Antibody substitutions against V-type ATP synthase subunit F

The target was V-type ATP synthase subunit F from a Patescibacteria bacterium.

Target sequence: MKTYHIAILGSKDAILGFKAIGVKPVSVTSKTEMLEKLEKLCDSGEYAVLLITEDFFAQGKDEVFELSKRPLPAIIPIPSHRGSEGLGQEKIKRIVEQAVGSDILDK

Starting antibody Fv, numbered sequentially along each chain: VH: EVQLVESGGGLVQPKGSLKLSCATSGFTFSDYAMHWVRQAPGKDLEWVARIRSKAKSYATYYAASVKDRITISRDDSQSMLYLEMNSLRSEDTAMYYCVRAGSPDDGGILAFWGQGTTLTVSS VL: EIQMTQTTSSLSASLGDRVTISCRASQDVLIFLNWYQQQPDGAVKLLIYYSKNLASGVPSRFSGSGSGTDYSLTITNLEQEDIATYFCQQDFNIPLTFGGGTKLEIK

All structures and binding outcomes described here were computed by a prediction model rather than measured.

The first step, light-chain Y50->L in CDR-L2, gave a poorer predicted binder than the starting design. The tyrosine had rested against S44 on the target's helix, and with leucine the antibody could not be placed reliably. The smaller aliphatic side chain probably could not replace the ring's broad face. The starting design remained the template, the design on which further substitutions were made and judged.

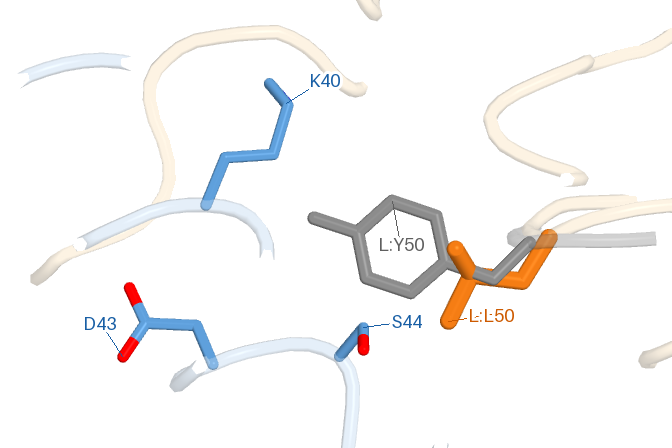
Light-chain Y50->L near target K40, D43 and S44, with the old side chain in gray, the new one in orange and target residues in blue. Only one of the repeated predictions is pictured each time, with dashes for its possible hydrogen bonds; the discussion ignores those that don't recur across predictions.

Heavy-chain S103->K in CDR-H3 made a better predicted binder and became the template. The serine had made no lasting contact, whereas the lysine just reached target D43. A long, positive side chain plausibly suited this acidic part of the helix, even with so light a touch.

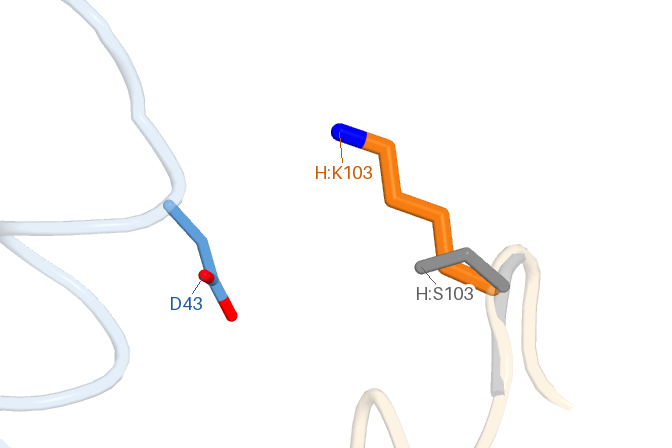
Heavy-chain S103->K beside target D43.

Light-chain F32->L + D91->E produced a much poorer predicted binder. In the template, F32 of CDR-L1 lay against target K40, L41 and S44, while D91 of CDR-L3 held K40 through a salt bridge and a backbone hydrogen bond. The variant had no dependable pose. Both substitutions altered the surroundings of K40, and their effects could not be separated.

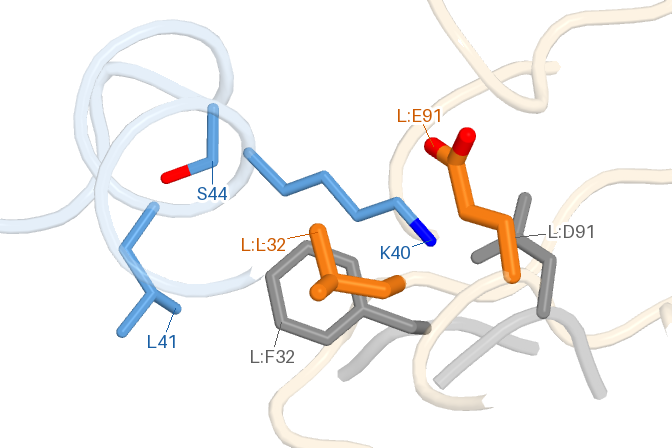
Light-chain F32->L + D91->E with target K40, L41 and S44.

With heavy-chain R50->V + light-chain F32->N, the design was a far poorer predicted binder. Valine could not make the salt bridge from CDR-H2 to target E36, and asparagine put a small polar group where the ring had covered K40 and L41. Either change might explain why the model found no convincing complex.

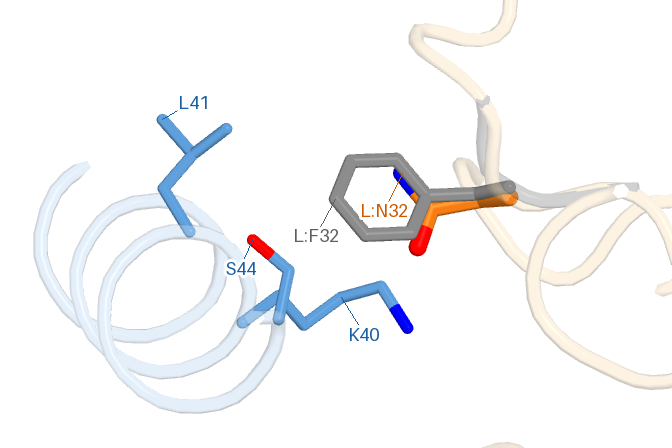
Light-chain F32->N, laid onto the earlier design's pose, with target K40, L41 and S44.

Light-chain F32->Q alone also yielded a much poorer predicted binder. The packing against target K40, L41 and S44 gave way to an uncertain pose, showing that replacing this ring was enough for a large loss. A flexible amide was probably ill suited to the nonpolar surface formed by a leucine and the stem of a lysine.

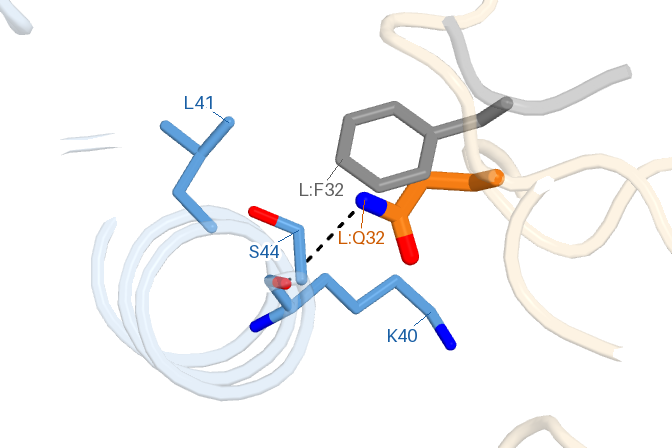
Light-chain F32->Q with target K40, L41 and S44.

The next step, light-chain D91->A + F92->D, led to a far poorer predicted binder. It removed the charge paired with target K40 and the ring lying against target K37, and no reliable pose remained. An acid one position along did not rescue the interface, despite the nearby lysines.

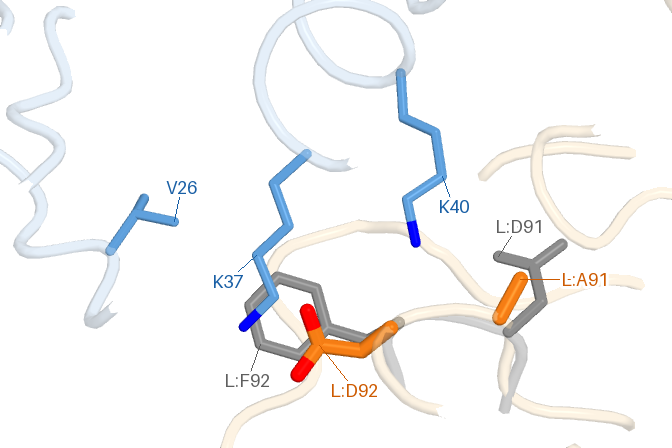
Light-chain D91->A + F92->D with target V26, K37 and K40.

Heavy-chain D105->N + D106->V gave a better predicted binder, and both substitutions entered the template. Neither CDR-H3 aspartate had engaged the target steadily. Now N105 grazed target E39 and V106 settled against D43. Removing negative charge opposite an acidic surface may have eased repulsion, and the valine added packing, but neither substitution could be credited alone.

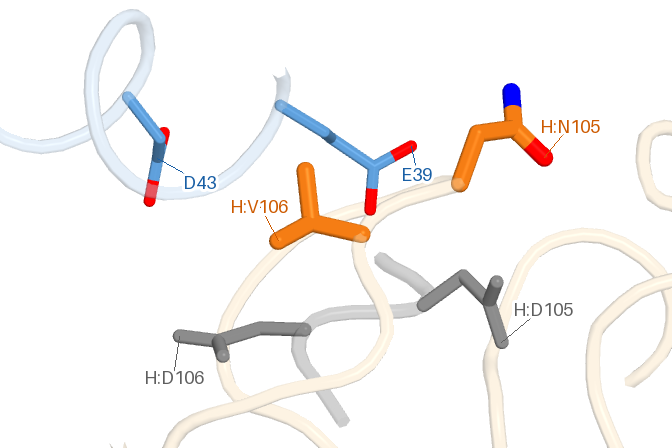
Heavy-chain D105->N + D106->V with target E39 and D43.

Light-chain K52->Y + A55->H in CDR-L2 resulted in a much poorer predicted binder. K52 had formed a salt bridge with E46 in a target loop. The tyrosine found no steady partner, and position 55 had none before or after. Light-chain F32 and D91 gained some packing, but heavy-chain R52 and Y61 lost their bonds to target E36, and light-chain D28 lost its bridge to K24. Losing the charge pair at E46 may have shifted the whole antibody.

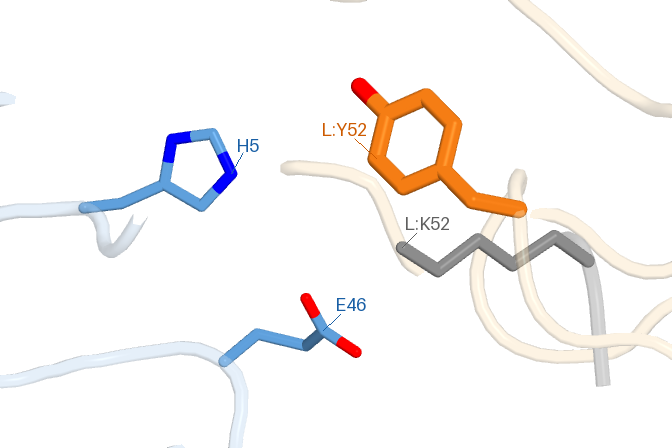
Light-chain K52->Y with target H5 and E46.

Heavy-chain N105->L + light-chain D28->N was a comparable predicted binder, and the template was kept. Leucine brushed target E39 much as asparagine had. In CDR-L1, neutralizing D28 removed the salt bridge to K24 on a target strand, and light-chain K52 came near the like-charged target K2. The bridge to K24 appeared dispensable, unless the leucine offset its loss.

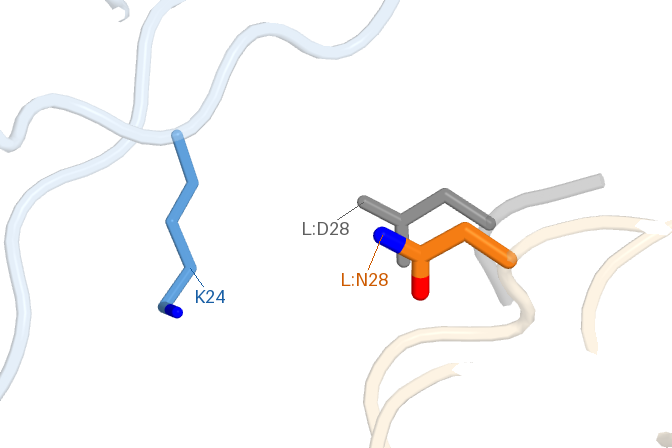
Light-chain D28->N beside target K24.

A better predicted binder came from heavy-chain G107->E + light-chain N53->K, which became the template. In CDR-L2, N53 had made no regular contact, but the lysine hydrogen-bonded to the backbone of target S44. An amine would suit the exposed carbonyls at the end of a helix. In CDR-H3, E107 lost the glycine's faint contact with E39 and gained none.

Elsewhere, heavy-chain R52 and N105 gained packing on target E36 and E39 respectively, and light-chain F92 gained a backbone hydrogen bond to K40. Heavy-chain R52 and K56 gave up their bridges to E39, and Y61 its bond to E36. The new lysine offered the more direct explanation, but it was not tested separately.

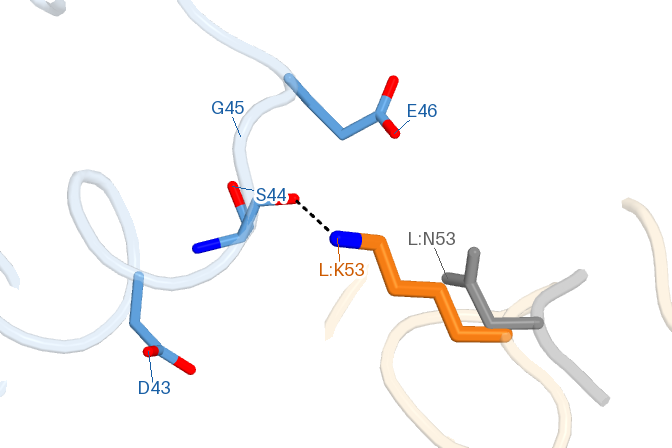
Light-chain N53->K with target D43, S44, G45 and E46.

Light-chain Y50->F + D91->N made a far poorer predicted binder. Phenylalanine preserved the packing on target D43 and S44 but lacked the hydroxyl for the tyrosine's hydrogen bond to D43. N91 retained the backbone bond to K40 without the complementary charge. Heavy-chain K103 also lost its packing and salt bridge at D43, while heavy-chain E107 approached the like-charged E36. Similar shapes were not enough, suggesting that the hydroxyl, the charge or both mattered.

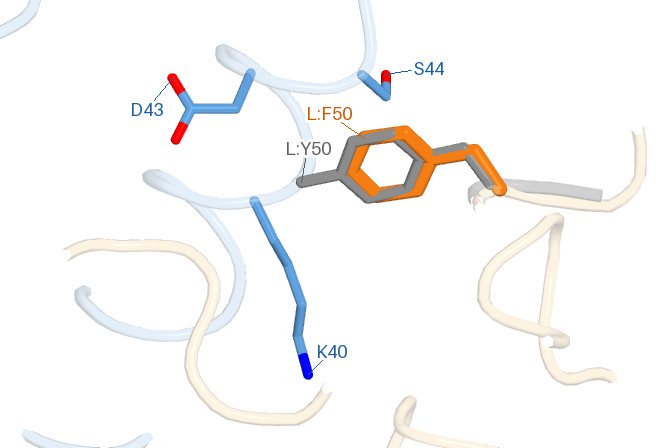
Light-chain Y50->F with target K40, D43 and S44.

Light-chain L30->T + F92->Y left the design a similar predicted binder and was not carried forward. The threonine exchanged firm packing on target K24 for glancing contacts with K24, V26, L41 and Y47. Y92 kept a ring against V26 and K37, and bonded to the backbone of S27 in place of the backbone bond to K40. Light-chain D91 regained its bridge to K40 and K53 packed against S44, though heavy-chain E107 neared target E36. Gains and losses seemed to balance.

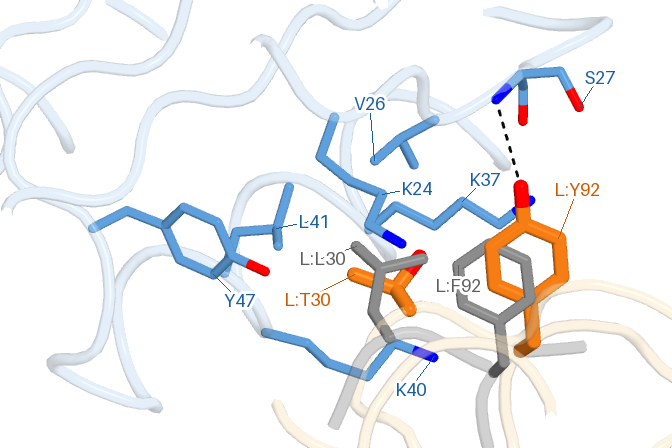
Light-chain L30->T + F92->Y with target K24, V26, S27, K37, K40, L41 and Y47.

Light-chain I31->L + F92->A produced a poorer predicted binder. Leucine lay against target E46 as isoleucine had, but alanine no longer reached V26 and only skimmed K37 and K40. Heavy-chain R50 and R52 lost their hold on target E36, while K103 and V106 picked up E39 and K103 came close to the like-charged target R70. The missing ring was the likelier cause, since position 31 kept its contact.

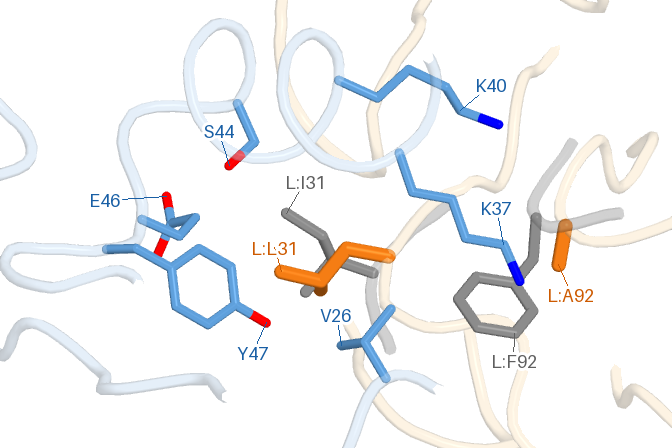
Light-chain I31->L + F92->A with target V26, K37, K40, S44, E46 and Y47.

Heavy-chain K103->R + light-chain Y50->N gave a much poorer predicted binder. Both original residues had packed against target D43, the lysine adding a salt bridge and the tyrosine a hydrogen bond. The variant could not be positioned with confidence. Arginine preserved the charge, so suspicion fell more on the lost ring, in line with the earlier leucine at position 50.

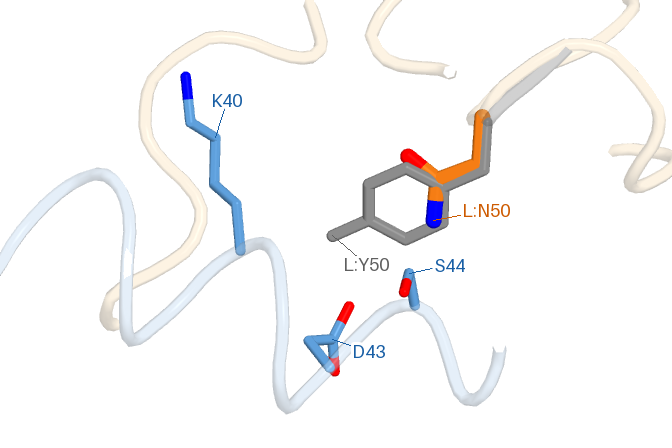
Light-chain Y50->N, laid onto the earlier design's pose, with target K40, D43 and S44.

After heavy-chain K103->N + light-chain D91->E, the design was a far poorer predicted binder. The short, neutral asparagine gave up the salt bridge and packing at target D43, leaving only a faint contact. E91 kept the backbone bond to K40. Heavy-chain K56 recovered a bridge to E39 as N105 lost its packing there. The weakened grip on D43 was a plausible cause, although the longer acid may also have fitted badly.

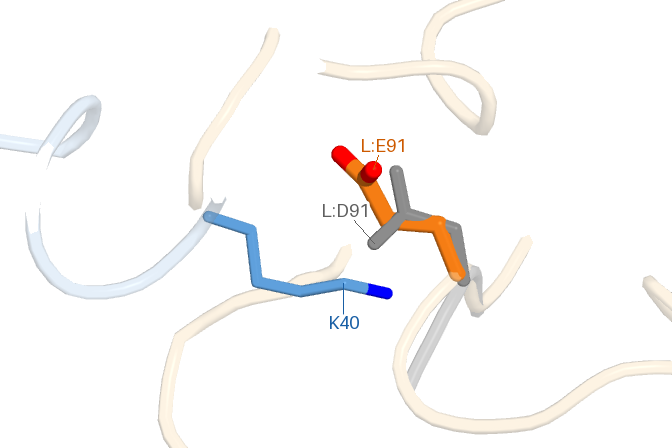
Light-chain D91->E beside target K40.

Light-chain I31->S + N93->D also came out a much poorer predicted binder. Serine lost the isoleucine's packing on target E46. In CDR-L3, D93 turned a hydrogen bond with K37 into a salt bridge, but brought its negative charge close to E33. Heavy-chain K103 let go of D43 and R52 lost its packing on E36, and gains by heavy-chain K56 and light-chain F32 and Y50 did not compensate. Repulsion from E33 may have cancelled the value of the new bridge.

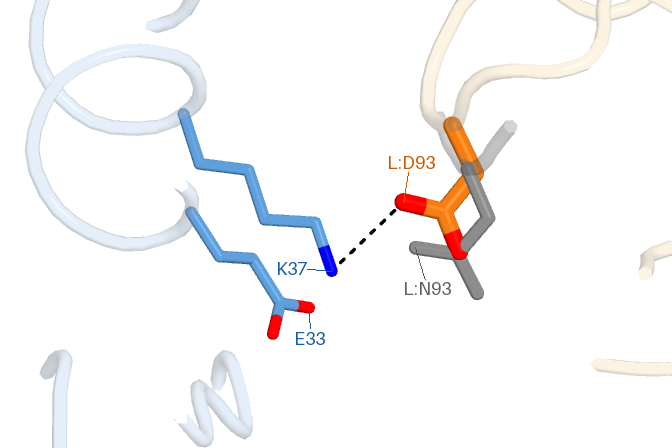
Light-chain N93->D with target E33 and K37.

Light-chain F32->S yielded a far poorer predicted binder. Serine made a hydrogen bond to target K40 but abandoned the packing on K40 and L41. Light-chain L30 and Y50 gained contact with V26 and K40 respectively, and heavy-chain E107 drew near target E36. As with glutamine, a polar side chain apparently could not replace the ring's nonpolar cover.

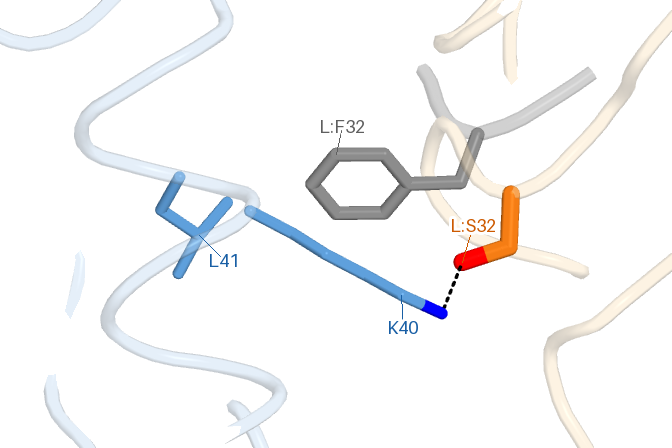
Light-chain F32->S with target K40 and L41.

Heavy-chain R50->K + light-chain F92->N made a poorer predicted binder. The lysine kept the charge but not the salt bridge to target E36, perhaps because of its shorter reach. N92 lost V26 and the backbone bond to K40, and only grazed K37. Heavy-chain V106 moved from D43 to K40, R52 lost its packing on E36 and E107 approached that acid, while light-chain L30 reached V26. Either substitution could have contributed.

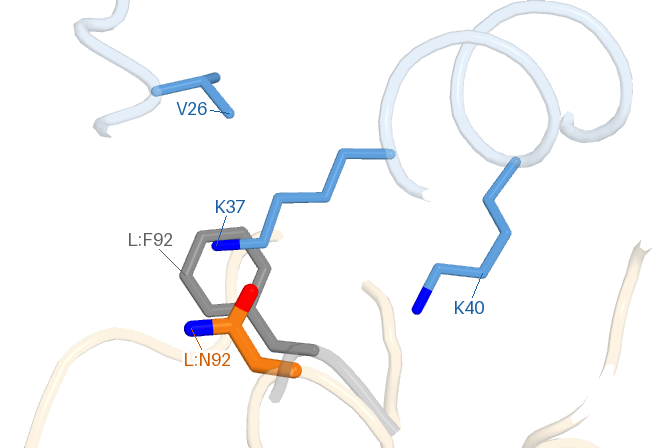
Light-chain R50-independent view of F92->N with target V26, K37 and K40.

The best design overall therefore carried heavy-chain S103->K + D105->N + D106->V + G107->E and light-chain N53->K. It was a far better predicted binder than the start, with a confidently modelled interface.

Final sequence: VH: EVQLVESGGGLVQPKGSLKLSCATSGFTFSDYAMHWVRQAPGKDLEWVARIRSKAKSYATYYAASVKDRITISRDDSQSMLYLEMNSLRSEDTAMYYCVRAGKPNVEGILAFWGQGTTLTVSS VL: EIQMTQTTSSLSASLGDRVTISCRASQDVLIFLNWYQQQPDGAVKLLIYYSKKLASGVPSRFSGSGSGTDYSLTITNLEQEDIATYFCQQDFNIPLTFGGGTKLEIK

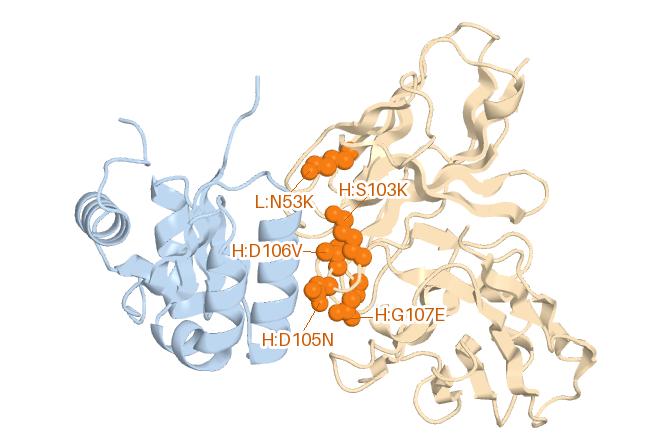
The final complex, with the target in pale blue, the antibody in pale orange and side chains that differ from the start as orange spheres.

The predictions favored aromatic cover for the target's helix and neighboring strand. The clearest case was light-chain F32 over K40 and L41, where polar replacements were costly even alone. They also favored tyrosine at light-chain 50, against D43 and S44, and phenylalanine or tyrosine at light-chain 92, against V26 and K37. Every variant that changed light-chain D91 beside K40 was a much poorer predicted binder, though each carried another substitution.

Around these rings, the predictions favored positive side chains facing the target's acids and the helix end: heavy-chain R50 and R52 at E36, heavy-chain K103 at D43, light-chain K52 at E46 and light-chain K53 at the S44 backbone. Neutral residues at heavy-chain 105 and 106 were preferred to the aspartate pair opposite E39 and D43. On evidence from paired substitutions, a branched nonpolar residue at light-chain 31 and a neutral amide at light-chain 93 looked worth keeping, while the contacts with K24 left more freedom. The changes to avoid, by these predictions, were shrinking the rings, removing the charges that faced E36, D43 and E46, and adding an acid for K37 where it would also meet E33.